Designing an antibody against ThiS

Our target is ThiS, a sulfur carrier protein from Campylobacterota. The site is a glutamate-rich helix and the loop that follows it, with hydrophobic side chains and lysines nearby.

Here is the target sequence: MISVNGEIKEFKGEHISIKELLEEMSYSKGIAVALNETFVLKTKYKETIIKDGDRLDILSPVQGG

And here is our starting antibody Fv: VH: QVQLVQSGAEVKKPGASVKVSCKASGYGSTKGPLNWVRQATGQGLEWMGWISLLLGATGYAQKFQGRVTMTRNTSISTAYMELSSLRSEDTAVYYCARLRWEGDGSSFDYWGQGTTVTVSS VL: QSVLTQPPSVSAAPGQKVTISCSGSSSNIGANGVSWYQQLPGTAPKLLIYDTSNRPSGIPDRFSGSKSGTSATLGITGLQTGDEADYYCGTKDGSSGNTWVFGGGTKLTVL

A model of the two together, with the target as the first chain:
């Protein structure tokens, strides 16, 4: 169970990266991700594994979209 | 290797519903949202929407909003697409395909074999 | 009609080269990597090119991709009769809720 932008998500599947989570939620490029209040570089999305109890904040600057 | 295997051909009358299944197998096969894409005979590819096998989240193309429902059964790694109020224009081959994100783009790296749905009186 | 514009058909002789264009907008091709799909008669589409220019394992280097601005191009050199197929470009589109769009398809004939 994890928090994404304050919303609780339950998932089955123990080894999901930030990249994989973004794919599953259909996010596109131009976003920023903080894991437990620490920003994660885009180049680290694939290797950063989300753990039970983690909090993700996903920021999408879509105003010019 | 990821493999997507779809249910068999369907023949329906106008006004009915159809439910097509797509079973994912292989290492990592539940990762990446499954998208549904259809193709009428002699026509191009038409994106219908997506479902996450892992999270259950969905998104539907506006054209199909209100007629399409995508669901999943995680215990058998299977996604379903149900299209209601069928018309002859819904006659098509329906594909499931897995989306993966690489670099600045996403793509459909694995496709099911397709399911022919025929809607006729 | 399709959001991405492709020529309806192209043709060339065996051994020659062709390009297939895919024209879009700043909300799709201009903002996102482009993918290309080959559909042989009677089969499901198959990924040829991802993220604009990359080939999956098993795709020969005579298939290439690029983009400039809001337009993408698939190049095929050394044409073979087995390349006769329909070719589709695709990408995400941010203009209407982050949807997926395909080009209308291009029929390649090898004469």
């Amino acid at each position: 169970m994890i928090s994404v932008n304050g919303e609780i998500k339950e998932f089955k599947g123990e080894h999901i990266s930030i990249k994989e989570l973004l794919e599953e939620m259909s996010y596109s490029k131009g976003i920023a991700v903080a894991l437990n209040e620490t920003f994660v570089l885009k180049t680290k999305y694939k290797e950063t594994i989300i753990k039970d109890g983690d909090r993700l904040d996903i920021l999408s600057p879509v105003q010019g979209g | 290797q990821v493999q997507l295997v779809q249910s068999g051909a369907e023949v329906k009358k106008p006004g009915a519903s159809v439910k097509v299944s797509c079973k994912a197998s292989g290492y990592g096969s539940t990762k990446g949202p499954l998208n549904w894409v259809r193709q009428a005979t002699g026509q191009g590819l038409e994106w219908m929407g997506w479902i996450s096998l892992l999270l259950g989240a969905t998104g539907y193309a506006q054209k199909f909003q209100g007629r399409v429902t995508m669901t999943r059964n995680t215990s058998i790694s299977t996604a379903y697409m149900e299209l209601s109020s069928l018309r002859s224009e819904d006659t098509a081959v329906y594909y499931c395909a897995r989306l993966r994100w690489e670099g600045d783009g996403s793509s459909f790296d694995y496709w099911g074999q397709g399911t022919t749905v025929t809607v006729s009186s | 009609q399709s959001v991405l514009t492709q020529p309806p058909s192209v043709s060339a002789a065996p051994g020659q080269k062709v390009t297939i264009s895919c024209s879009g907008s700043s909300s799709n091709i201009g903002a996102n990597g482009v993918s290309w799909y080959q559909q042989l008669p009677g089969t499901a589409p198959k990924l040829l090119i991802y993220d604009t220019s990359n080939r999956p394992s098993g795709i020969p280097d005579r298939f290439s991709g690029s983009k400039s601005g809001t337009s993408a191009t698939l190049g095929i050199t050394g044409l073979q009769t087995g390349d006769e197929a329909d070719y589709y470009c695709g990408t995400k589109d941010g203009s209407s809720g982050n949807t997926w769009v395909f080009g209308g398809g291009t029929k390649l004939t090898v004469l």

Every structure and binding effect here is computed, not measured. Numbering runs sequentially along each chain. Antibody residues are always labelled heavy or light, and the rest belong to ThiS.

At the start, the heavy-chain loops gather around target E20, E23 and E24, while the light chain reaches S26 and K29. Each candidate is made from, and compared with, the best so far, which we call the working design.

We begin with light K92→Q. With it in place, predicted binding stays about level. The lysine, in CDR-L3, hydrogen-bonds to target S26, whereas the glutamine only grazes S28. That bond seems dispensable in this setting, but nothing is gained, so we keep the lysine.

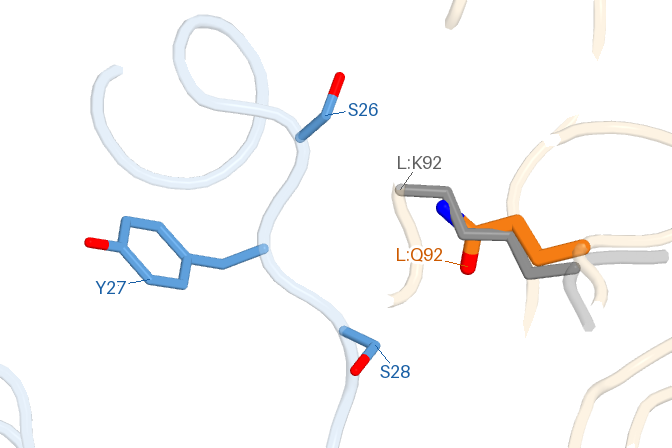
Light K92→Q, with the old side chain in gray, the new one in orange, and target S26, Y27 and S28 in blue. Throughout, dashed lines are the polar contacts of just the one model drawn; the text goes by what most predictions agree on, which may be fewer bonds.

Judged against the working design, heavy P33→K + L54→N + L55→Y lowers predicted binding. The CDR-H1 proline rests against target E23 and E24, both CDR-H2 leucines touch E24, and heavy L55 also meets F11. The candidate cannot be placed reliably, so we can only infer that more polar side chains suit this packing less well.

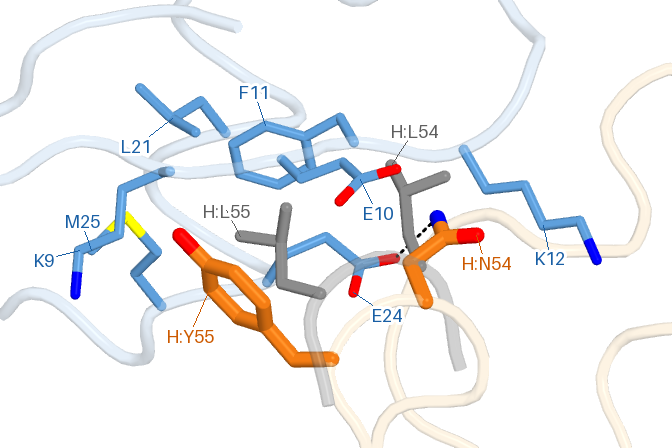
Heavy L54→N + L55→Y, shown with target residues including F11, L21, E24 and M25.

The binder with heavy K31→I + G32→K + W101→Y is a weaker hit in the prediction. Isoleucine cannot keep heavy K31's salt bridge to target E20. Lysine adds bulk where heavy G32's backbone bonds to E24, and tyrosine shrinks the CDR-H3 ring lying against L22, E23 and S28. With the new pose uncertain, any of these could be responsible.

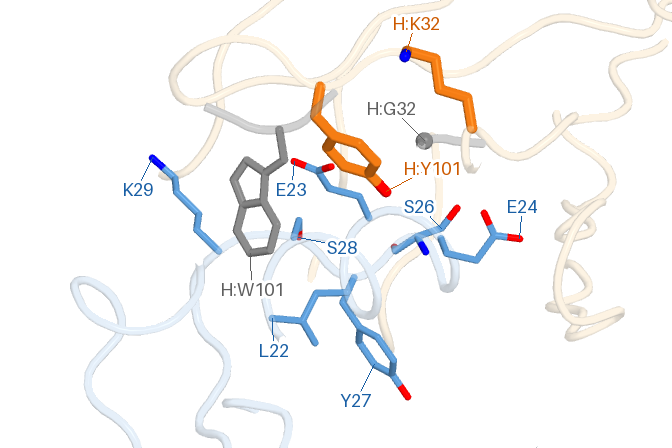
Heavy G32→K + W101→Y, shown with target residues including L22, E23, E24 and S28.

In the heavy R100→N + light G94→T + light N98→Q variant, the modelled hold on ThiS is weaker. Heavy R100 pairs with target E20 and E23, though it sits near the like-charged K19. Light N98 bonds to the S26 backbone, and light G94 has no steady partner. Losing a positive charge beside the acidic helix may hurt, but there is no dependable structure to check.

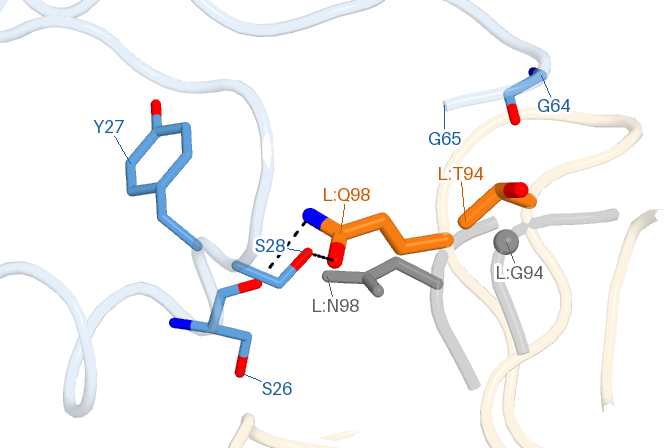
Light G94→T + N98→Q, shown with target S26, Y27, S28, G64 and G65.

Next, heavy W101→L + G103→D + D104→L is classed as reducing predicted affinity. This strips CDR-H3 of its tryptophan ring and of the aspartate paired with target K42, and puts an acid where glycine merely brushed that lysine. The new contacts are unresolved, but moving the charge along the loop apparently does not compensate.

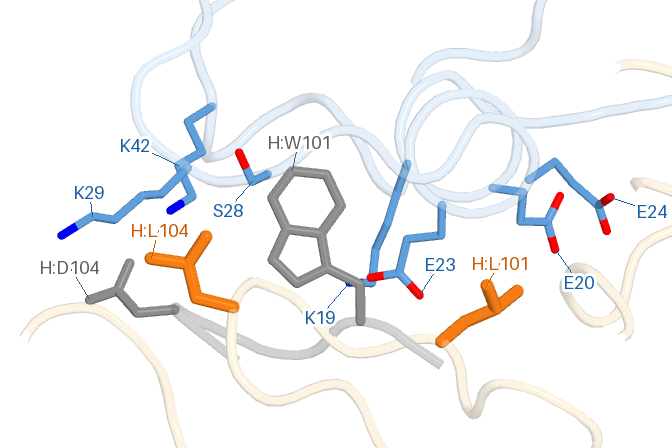
Heavy W101→L + D104→L, shown with target residues including K19, E23, K29 and K42.

By the model's reckoning, heavy P33→G + W101→Y + D104→T is a weaker binder than the working design. Glycine gives up the proline's contact with target E23 and E24 and may loosen the loop. The tryptophan and the charge facing K42 are again gone. No trustworthy pose emerges, and we cannot apportion the loss.

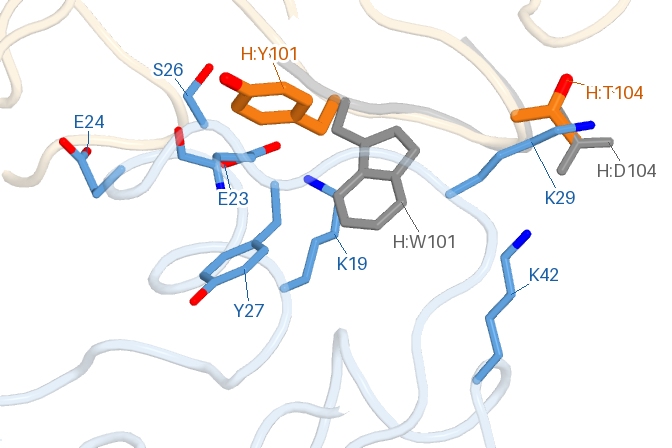
Heavy W101→Y + D104→T laid onto the earlier design's pose, with target residues including E23, K29 and K42.

With light N98→R in place, predicted binding rises. The CDR-L3 asparagine bonded to the backbone of target S26. The arginine bonds to the M25 backbone and to Y27, and also lies against that tyrosine. Its length and flat, hydrogen-donating tip plausibly suit this loop.

Elsewhere, heavy W101 gains contact with K19 and Y45, and light K92 bonds to the S26 backbone. Heavy K31 loses its bond to H15, and the salt bridges from heavy R100 to E20 and heavy E102 to K19 disappear. As the only substitution, light R98 earns the credit, and this becomes the working design.

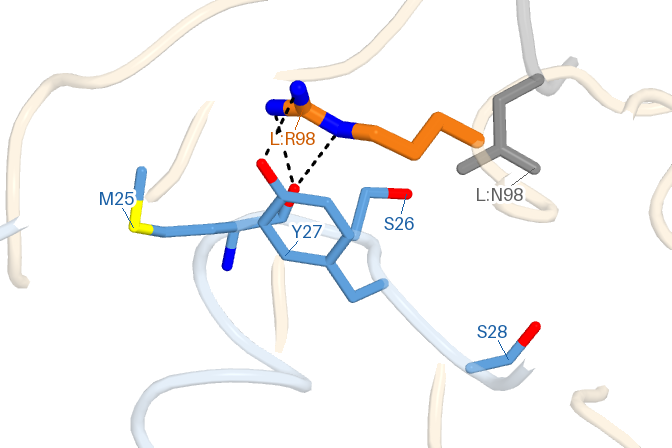
Light N98→R, shown with target M25, S26, Y27 and S28.

Set against that design, heavy S52→H sharply diminishes predicted binding. This small CDR-H2 serine sits against target E24 and hydrogen-bonds to it. The model finds no convincing placement for the candidate. Probably the histidine ring is too bulky to reproduce the hydroxyl's close approach.

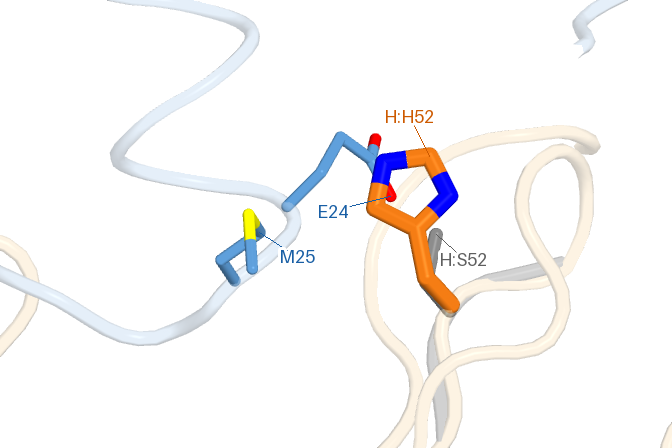
Heavy S52→H laid onto the earlier design's pose, with target E24 and M25.

The binder with heavy T30→D + heavy G32→R + light K92→S is a far weaker computed hit. Heavy T30 skims target E24, heavy G32's backbone bonds to it, and light K92 bonds to S26. Lacking a reliable pose, we can suspect charge repulsion from the aspartate, crowding from the arginine, or the serine's short reach.

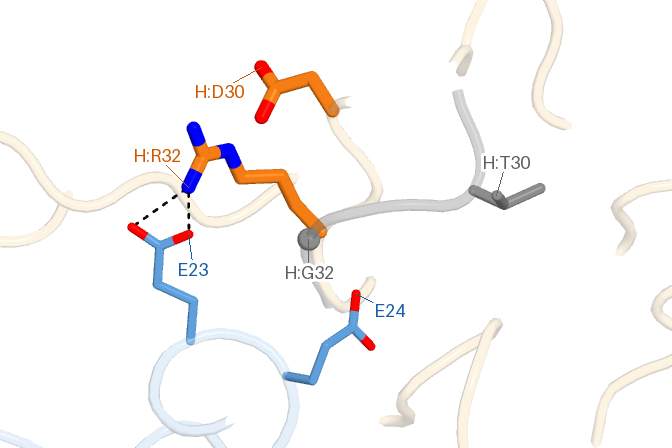
Heavy T30→D + G32→R, shown with target E23 and E24.

Now light K92→Q returns, this time alongside light R98, and the predicted hold is weaker. Here the lysine bonds to both the side chain and backbone of target S26. Glutamine again just grazes S28, and light S95 loses contact with Q63. A previously neutral substitution now carries a cost, perhaps because the lysine has more to do in this background.

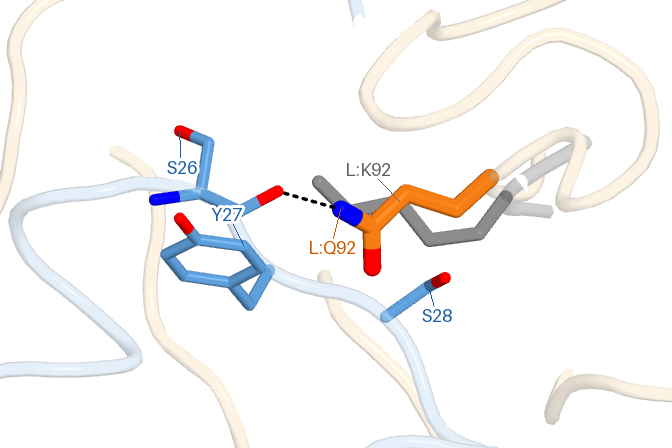
Light K92→Q, shown with target S26, Y27 and S28.

The model classes heavy L53→Y + heavy L99→R + light N32→D as strongly affinity-reducing. All three positions remain marginal: heavy 53 by target E24, light 32 by S28 and K29, and heavy 99 shifting from E23 to S26. These contacts explain little. The cost may be indirect, since despite some new packing elsewhere, heavy L55, R100 and W101 no longer nestle against target E24, E23 and K19, respectively.

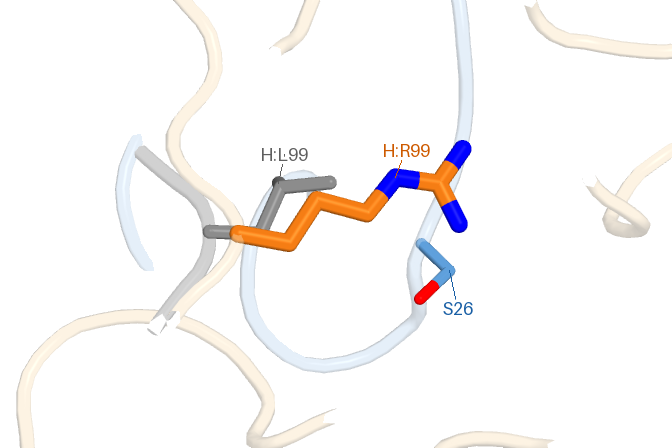
Heavy L99→R, shown with target S26.

As the model sees it, heavy L54→V + L55→E + W101→I binds far more weakly. Valine shortens a side chain touching target E24, and glutamate puts an acid where leucine met F11 and the acidic E24. Isoleucine is unlikely to cover the tryptophan's broad footprint on K19, L22, E23, S28 and Y45. These are possible causes only, as the new arrangement is uncertain.

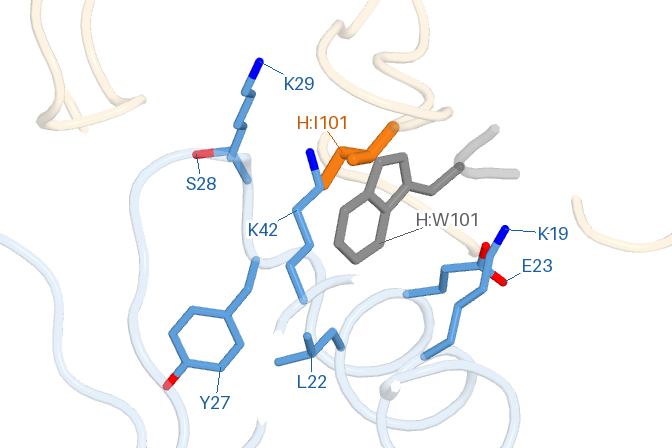
Heavy W101→I, shown with target residues including K19, L22, E23 and S28.

With heavy L53→F + heavy D104→G + light G97→D in place, predicted binding falls steeply. Heavy 53 still hardly reaches target E24. Light D97 gains a hydrogen bond to S60, where glycine only skimmed S26 and S28. But heavy D104's salt bridge to K42 goes, as do the contacts of heavy L55 with E24 and light S95 with Q63. The losses seem to outweigh the gains.

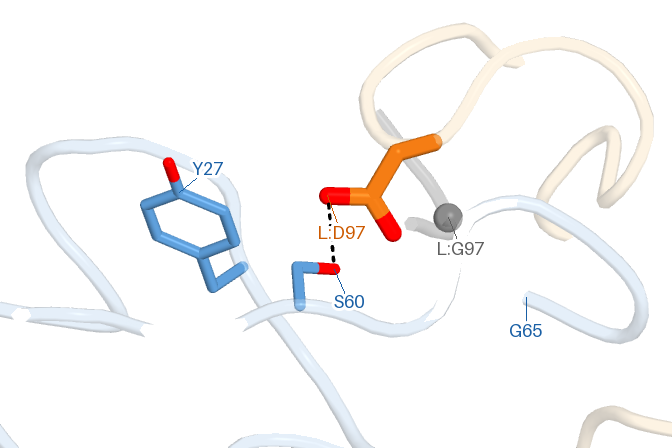
Light G97→D, with the old binder laid onto the new pose and target Y27, S60 and G65 drawn.

Compared with the working design, heavy W101→F + light K92→Q + light G94→S improves predicted binding. Phenylalanine trades the tryptophan's broad packing and backbone hydrogen bonds for a compact seat on target E23 and S26. Light Q92 gives up the bonds to S26, light S94 now brushes S28, and light R98 settles against S26. Heavy P33 and R100 lose their contacts with E23.

So the contacts do not readily explain the gain. Light K92→Q alone hurt this same design, which suggests that the benefit comes from the other substitutions or from the combination. We carry all three forward.

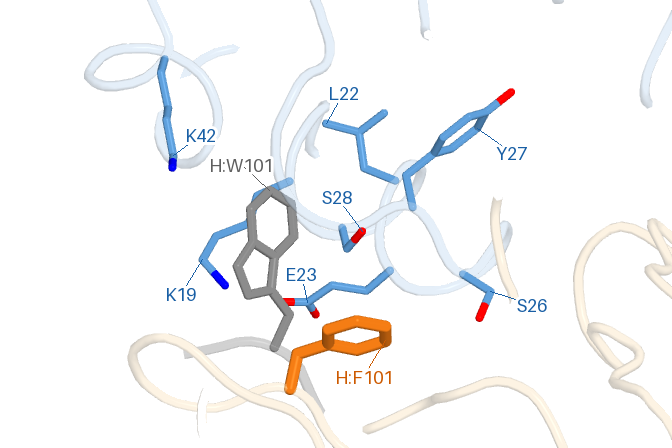
Heavy W101→F, shown with target residues including K19, L22, E23 and S26.

The binder with heavy K31→R + heavy A57→D + light W100→Y is predicted to be a stronger hit. Heavy K31 by now scarcely reaches target E24, whereas arginine lies against both I16 and E24. In CDR-H2, heavy D57 exchanges alanine's contact with M25 for a salt bridge to K9, despite the like-charged E7 nearby. Light 100 has no steady contact either way, and heavy P33 lets go of E24. The heavy substitutions look the likelier contributors, though neither is isolated. All three enter the working design.

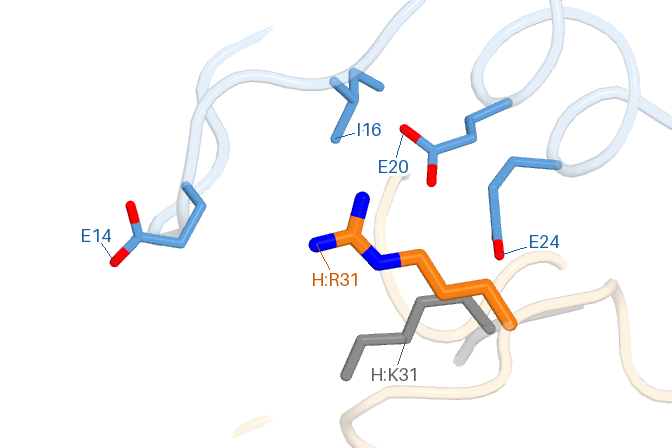
Heavy K31→R, shown with target E14, I16, E20 and E24.

In the heavy P33→G + heavy D104→G + light S96→F variant, the computed hold is far weaker. In the working design, heavy P33 now rests on target S26, heavy D104 pairs with K29, and light S96 has no regular partner. The candidate has no well-defined pose, but the glycines remove contacting side chains and may make both loops too flexible.

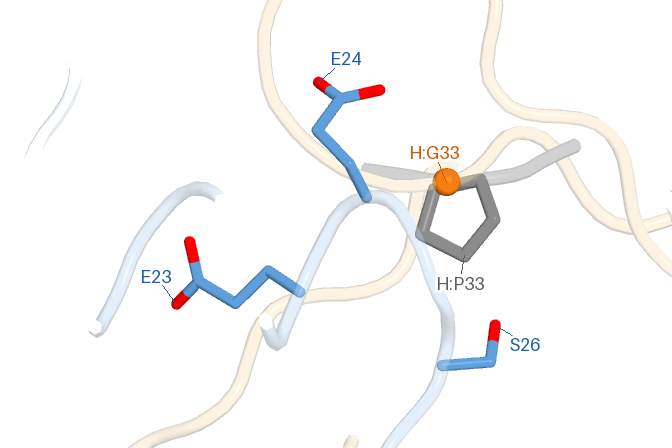
Heavy P33→G, shown with target E23, E24 and S26.

Our best design therefore carries heavy K31→R + A57→D + W101→F and light K92→Q + G94→S + N98→R + W100→Y. It is predicted to bind far better than the start, with moderate confidence in the modelled interface.

Here is its sequence: VH: QVQLVQSGAEVKKPGASVKVSCKASGYGSTRGPLNWVRQATGQGLEWMGWISLLLGDTGYAQKFQGRVTMTRNTSISTAYMELSSLRSEDTAVYYCARLRFEGDGSSFDYWGQGTTVTVSS VL: QSVLTQPPSVSAAPGQKVTISCSGSSSNIGANGVSWYQQLPGTAPKLLIYDTSNRPSGIPDRFSGSKSGTSATLGITGLQTGDEADYYCGTQDSSSGRTYVFGGGTKLTVL

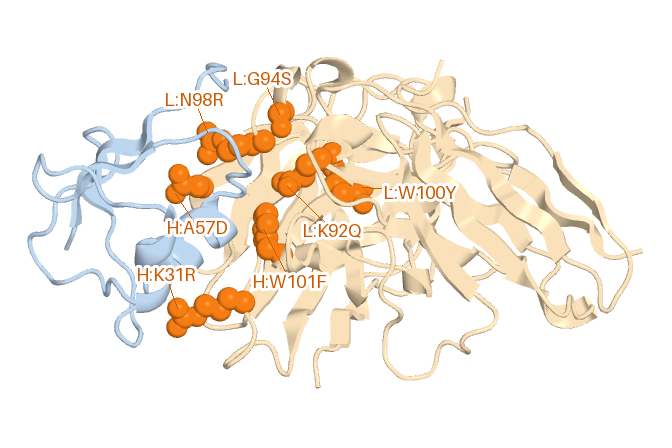
The whole final complex, with ThiS in pale blue, the antibody in pale orange, and side chains that differ from the start as orange spheres.

What, then, does ThiS want from a binder? The predictions favor small residues close to target E24: heavy S52 for its hydroxyl, and probably heavy G32 for its backbone bond. Around them, heavy W50, L54 and L55 supply hydrophobic cover for target F11, I16, L21 and M25. At the M25 to Y27 stretch they favor the long, hydrogen-bonding light R98, the only gain traced to a single substitution. With less certainty, they favor heavy R31 against I16 and E24, heavy F101 against E23 and S26, and the acidic heavy D57 and D104 facing K9 and K29.

The predictions argue most clearly against histidine, and probably other bulk, at heavy 52. Enlarging heavy G32, putting polar residues at heavy 55, or replacing heavy P33 or D104 also looks risky, although each appears only in combinations. The same caution applies to tyrosine, leucine and isoleucine at heavy 101. And as light 92 shows, a substitution needs judging afresh whenever its neighbours change.